Student: The target is large ribosomal subunit protein uL14 from Methanopyrus kandleri: MKAIKAKSPHAALPVGARLVCADNTGARELQIIAVKGYKGVRRRLPNAGIGDMVVCSVKEGTPDMRKEVVNAVIVRQRKEYRRPDGTRVKFEDNAAVIVTPDGAPRGSEIRGPVAKEAAERWPRIGSIASIIV

The starting binder is a nanobody: EVQLVESGGGLVQPGGSLRLSCAASGFVFSLYYMSWVRQAPGKGLEWVATISADGDKTYYVDSVKGRFTISRDNAKKSLYLQMNSLRAEDTAVYYCARISAYSDDPTDPNGLDHRGQGTLVTVSS

Predicted complex (target, then binder):
Amino acid sequence: MKAIKAKSPHAALPVGARLVCADNTGARELQIIAVKGYKGVRRRLPNAGIGDMVVCSVKEGTPDMRKEVVNAVIVRQRKEYRRPDGTRVKFEDNAAVIVTPDGAPRGSEIRGPVAKEAAERWPRIGSIASIIV
Amino acid sequence: EVQLVESGGGLVQPGGSLRLSCAASGFVFSLYYMSWVRQAPGKGLEWVATISADGDKTYYVDSVKGRFTISRDNAKKSLYLQMNSLRAEDTAVYYCARISAYSDDPTDPNGLDHRGQGTLVTVSS
Repeated sequence: MKAIKAKSPHAALPVGARLVCADNTGARELQIIAVKGYKGVRRRLPNAGIGDMVVCSVKEGTPDMRKEVVNAVIVRQRKEYRRPDGTRVKFEDNAAVIVTPDGAPRGSEIRGPVAKEAAERWPRIGSIASIIV
Repeated sequence: EVQLVESGGGLVQPGGSLRLSCAASGFVFSLYYMSWVRQAPGKGLEWVATISADGDKTYYVDSVKGRFTISRDNAKKSLYLQMNSLRAEDTAVYYCARISAYSDDPTDPNGLDHRGQGTLVTVSS
């Protein structure tokens, strides 16, 4: 099964939103400063959701990480969304993992579940996820 | 403060070799793709090569493929460019550059957010 590009039907996190960093890179908290590939309707701020790649500043983490600007993929969101089969899903937090511009994870493991939409859009993230929901 | 300091330039005959080095400081080197770009006299910046943050992917402009090798040592926070089979058209100031997290294209010279002062490479026949 090959990865397919999917729209982000679940956009809930504007620029400025804070995310838990779910990987083991040394970052603990990220803040969204841009949404990559955002082409939606006219809005004051772009929104991001599960499976979107965002540019973030690192707000908490090891001292070396705290001022870095990184790419990350959103893997969990608190806002409930519906899947095409009618199932409703929400997560306990808003979380992302740090990636290269190609979507390859920087860390070696992900803490907690990864939404299936993110794992399908970014197979390399799926390959290191311990739980996909 | 981001600092990138190039070294290793000089005068070399066609067919010769040089190895450029770049010492990085003021940022987490291992998080960033890094590039070499060059500027020939009277010309704009040309992208030469890019290496991924872990060093597992490399990209080259067609004119240097097979002759130049980009590498990095994350423990030493250093970027390198091995240049073999040098030609007169390789004469330029070579810059070590960091790729912005905003960049979607590792080969786009407009995606750089910092570069050093450069080191001159002259290939004279």

Tutor: All the structures and binding effects we discuss are predicted by computation, not measured in a laboratory.

Student: Numbering each chain sequentially, would the V28Q/D104S candidate bind less well than the starting nanobody?

Tutor: Yes, it is predicted to bind far less well. Originally, binder V28 in CDR1 rests against target D64 and E68, while binder D104 in CDR3 forms a salt bridge with target K36. The candidate has no reliable pose, so contacts cannot show which substitution hurts. The starting design remains the current lead.

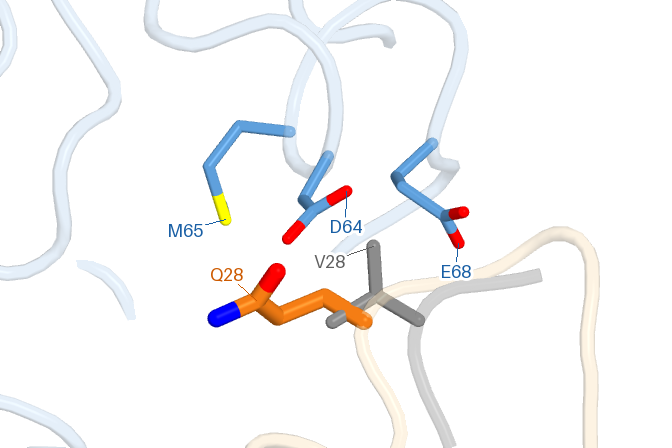
V28Q beside target D64, M65 and E68, with the old side chain gray, the new one orange and target residues blue. Each close-up shows one of several predicted models, with close polar atoms joined by dashes; the discussion ignores those that don't recur across predictions.

Student: Consider V28P/Y102L/S103R. Does it raise, lower or preserve binding?

Tutor: It lowers predicted binding. Binder Y102 in CDR3 covers the target's hydrophobic I33, A34 and V55, whereas leucine reaches only V55. Binder P28 loses the backbone hydrogen bond to target E68, though R103 keeps the one to target K36. The salt bridge to K36 also disappears. These losses may outweigh the contacts gained elsewhere.

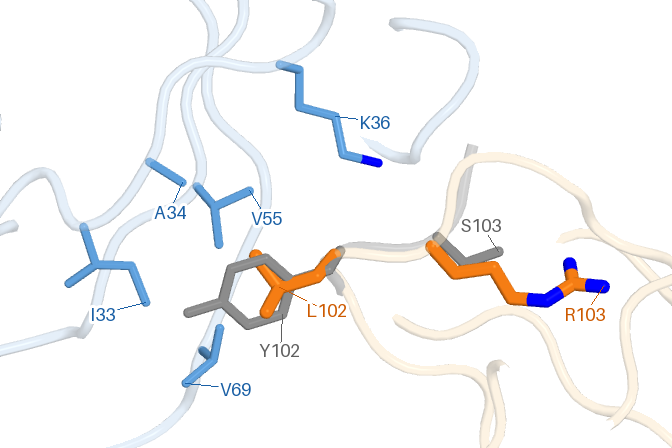
Y102L/S103R near target I33, A34, K36 and V55.

Student: I need a binder at least as good as the current lead. Does Y33D/D113S clear that bar?

Tutor: No, it is predicted to fall far short, with no dependable pose. Binder Y33 in CDR1 lies against target P101 and hydrogen-bonds to target D102, while binder D113 in CDR3 makes no lasting contact. Replacing the ring with aspartate plausibly sacrifices packing and brings negative charges together.

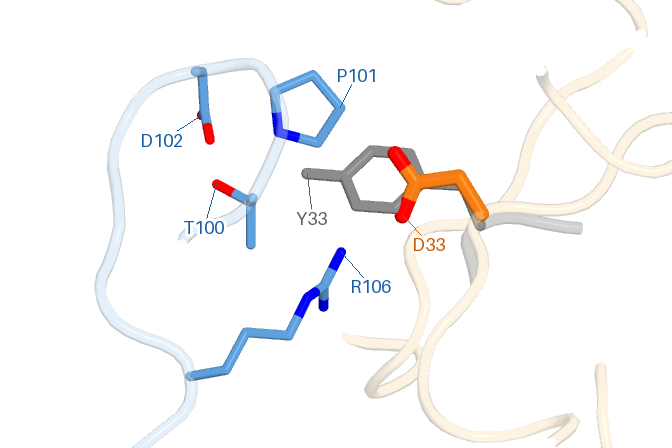
Y33D near target T100, P101, D102 and R106.

Student: Does V28K/D54Q improve binding, or is it a liability?

Tutor: Neither; it is modelled as about neutral. Binder K28 keeps the backbone bond to target E68 and adds a salt bridge to target D64. In CDR2, D54Q gives up a salt bridge to target R106. The gain and loss may cancel, and the current lead stays.

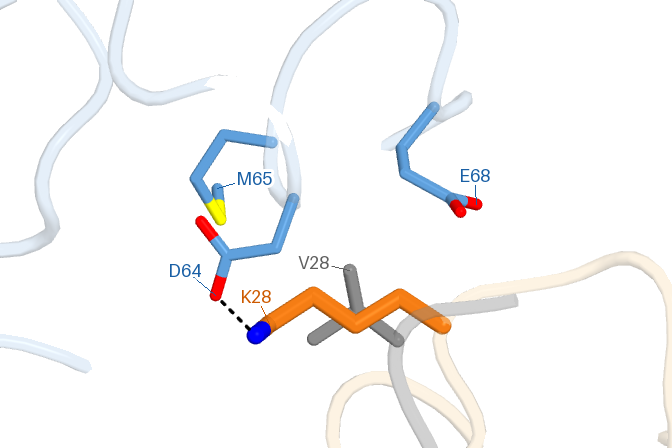
V28K beside target D64, M65 and E68.

Student: Briefly, how does Y32M/K57L/Y102S change binding?

Tutor: It severely erodes predicted binding. The substitutions remove binder Y32's hydrogen bond to target E68, binder K57's salt bridge from CDR2 to target D102, and the ring covering the hydrophobic patch. No trustworthy pose emerges, and any of these losses could contribute.

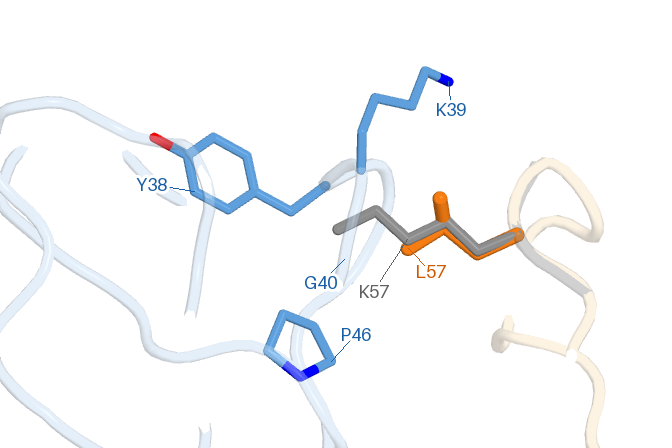
K57L, with the old binder laid onto the new pose, near target Y38, K39, G40 and P46.

Student: Would Y32K/D104Q strengthen the binder's grip?

Tutor: Yes, the predicted grip strengthens, and this becomes the current lead. Binder K32 in CDR1 trades tyrosine's contacts with target E68 for a hydrogen bond to the backbone of target V69. Binder Q104 only grazes target K36 and G37, so the old salt bridge appears dispensable. The contacts don't clearly explain the gain.

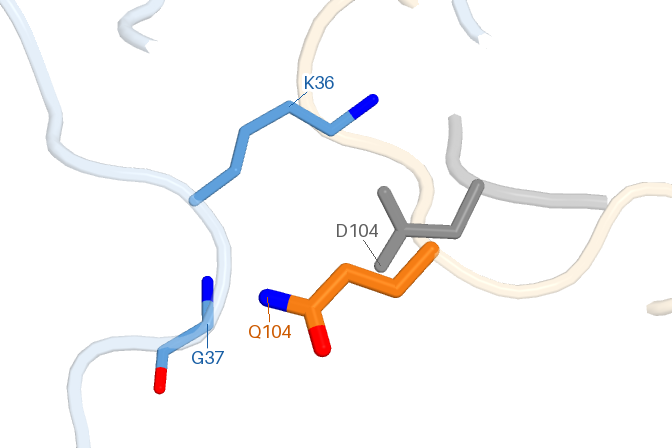
D104Q beside target K36 and G37.

Student: Would S30N/K32Y bind less well than the current lead?

Tutor: No, it is expected to bind about as well, so the lead stays. In CDR1, binder N30 hydrogen-bonds to target R106 as serine does, though now through backbone. The restored Y32 bonds to both target E68 and the V69 backbone. Lysine therefore seems unnecessary, hinting that D104Q contributes to the earlier gain.

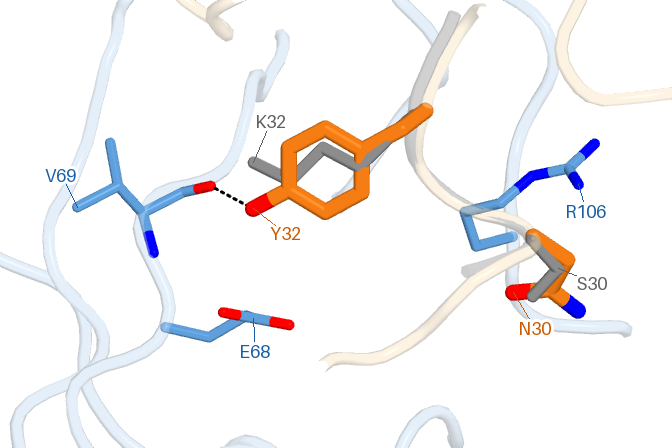
S30N/K32Y near target E68, V69 and R106.

Student: Consider L31E/A101S/S103Q. Is binding raised, lowered or preserved?

Tutor: Sharply lowered in the prediction, with no convincing placement. In the current lead, binder L31 in CDR1 nestles against target I98 and R106. In CDR3, A101 and S103 make backbone bonds to target K36, and A101 also bonds to target N71 and touches V69. Polar replacements may suit the packing at binder 31 and 101 poorly.

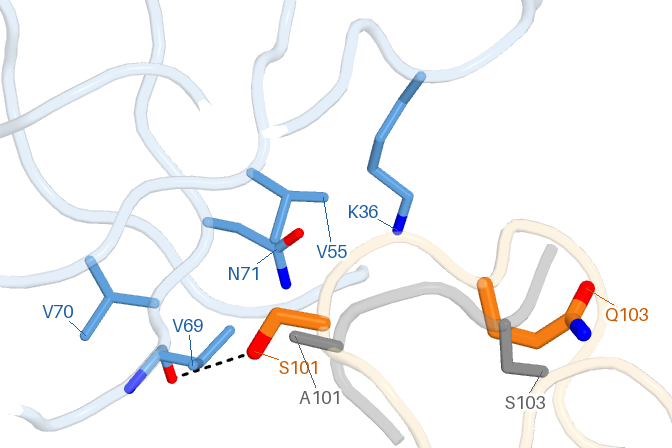
A101S/S103Q near target K36, V69, V70 and N71.

Student: I need to at least match the current lead. Does S30N/K32Y/Y33F manage that?

Tutor: Yes, it is predicted to surpass it, and all three substitutions carry forward. Since S30N/K32Y alone is about neutral, the gain points to Y33F. Binder F33 loses the hydrogen bond to target D102 but presses against both P101 and D102. The ring apparently matters more here than the hydroxyl, which can be costly to remove from water.

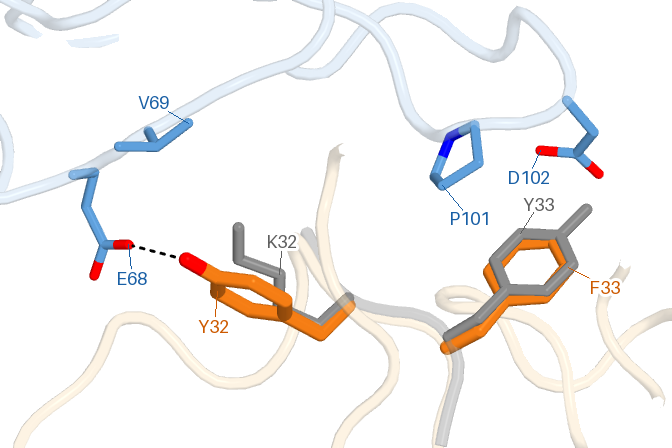
K32Y/Y33F near target E68, V69, P101 and D102.

Student: Is A53L/Y102E an improvement or a liability?

Tutor: A large predicted liability, leaving no credible pose. Binder A53 in CDR2 sits against target T100, where leucine may be too bulky. Y102E would put a charge on the target's I33, A34 and V55 patch, a likely mismatch. Their effects can't be separated.

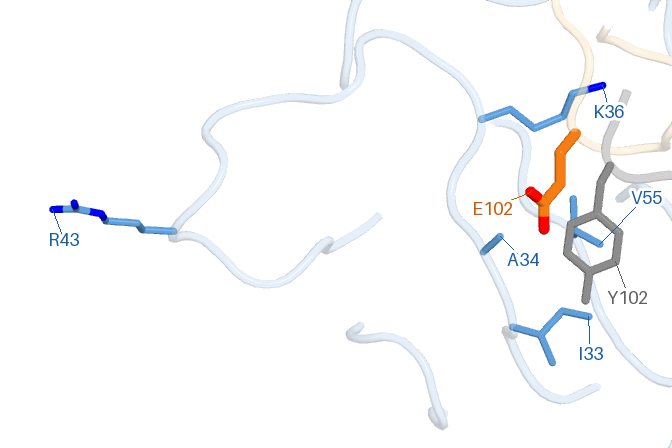
Y102E near target I33, A34, K36, R43 and V55.

Student: Would V28T/Y102F tighten the grip?

Tutor: No, the modelled grip is far weaker. Binder V28 touches target E68 and makes a backbone bond to it; threonine is similarly shaped but more polar. Phenylalanine removes only the hydroxyl from binder Y102 on the hydrophobic patch. With the new pose uncertain, contacts don't explain so large a drop.

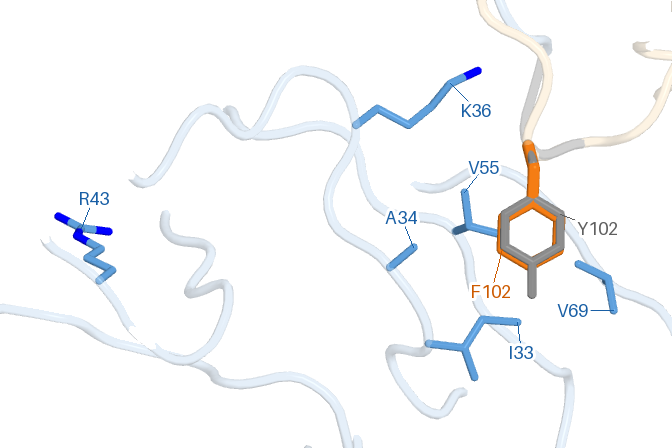
Y102F near target I33, A34, V55 and V69.

Student: Would V28A/T107S bind less well than the current lead?

Tutor: Yes, far less well by prediction, again without a reliable pose. Binder T107 in CDR3 has no persistent target contact, so suspicion falls on V28A, which may leave too little side chain against target E68. An indirect effect of T107S remains possible.

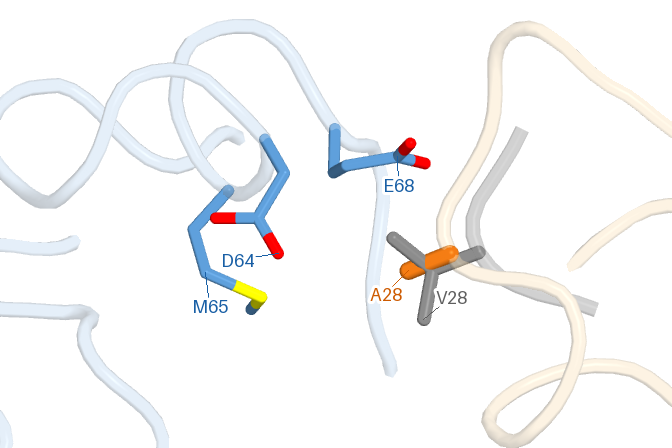
V28A beside target D64, M65 and E68.

Student: What does S52N/Y102F do to binding?

Tutor: It boosts predicted binding and becomes the current lead. Binder S52 in CDR2 only brushes target D102, whereas the longer asparagine hydrogen-bonds to it, although binder K57 loses its salt bridge there. Binder F102 keeps target I33, A34 and V55 and adds V69. Either substitution may help, and since phenylalanine fits here, V28T looks the likelier cause of the V28T/Y102F drop.

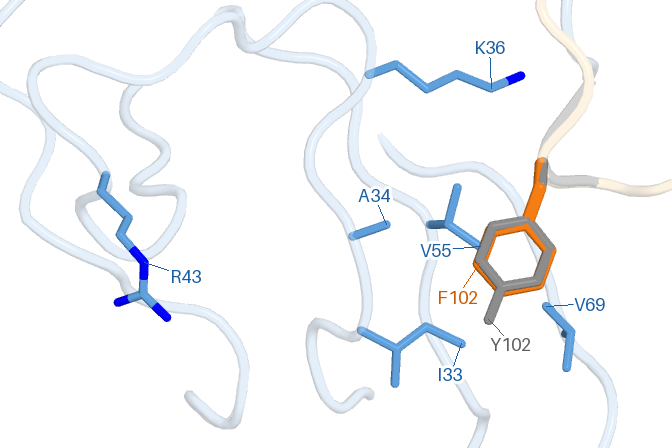
Y102F with target I33, A34, K36, R43, V55 and V69.

Student: Consider F33Y/A101T. Does it raise, lower or preserve binding?

Tutor: It lowers computed binding, so neither substitution is kept. Binder Y33 regains its hydrogen bond to target D102 but reverses a favorable change. Binder T101 adds contacts with target V55, V70 and the V69 backbone, yet loses the bond to N71. Nearby, binder F102 lets go of target A34, and binder S103 of target K36, suggesting that the larger threonine displaces CDR3.

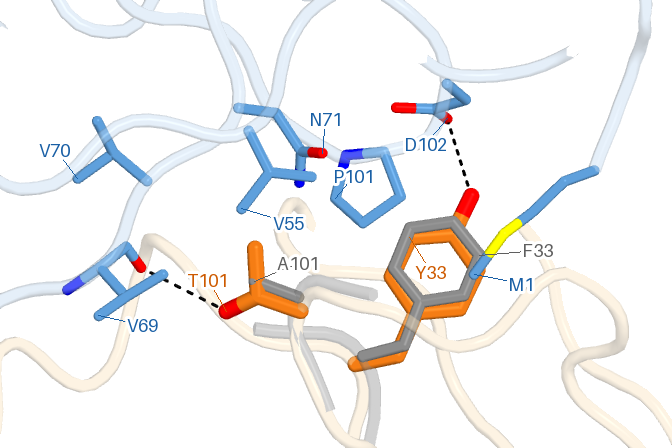
F33Y/A101T near target V55, V69, V70, N71, P101 and D102.

Student: Which design is best overall?

Tutor: The one carrying S30N/Y33F/S52N/Y102F/D104Q, predicted to bind far better than the start: EVQLVESGGGLVQPGGSLRLSCAASGFVFNLYFMSWVRQAPGKGLEWVATINADGDKTYYVDSVKGRFTISRDNAKKSLYLQMNSLRAEDTAVYYCARISAFSQDPTDPNGLDHRGQGTLVTVSS

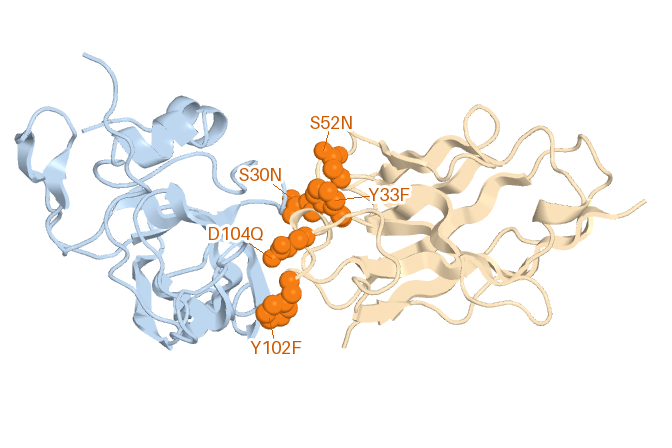
The whole final complex, with the target pale blue, the binder pale orange and side chains that differ from the start as orange spheres.

Student: What does this target want from a binder?

Tutor: The predictions favor two aromatic anchors: binder F33 against target loop residues P101 and D102, and binder F102 on the hydrophobic strands bearing target I33, A34, V55 and V69. A small alanine at binder 101 seems to preserve CDR3's backbone bonds to target K36 and N71, and neutral glutamine serves at binder 104.

Around these, they favor binder V28, L31 and Y32 against target E68, binder N30 and D54 engaging target R106, binder N52 bonding to target D102, and a small A53 against target T100. Lysine is also tolerated at binder 28 or 32 in the combinations tried.

They disfavor candidates with acids at binder 31, 33 or 102, no ring at 102, larger polar residues at 101, or alanine, threonine, glutamine or proline at 28. Each of those comes with other substitutions, so the individual warnings remain inferences.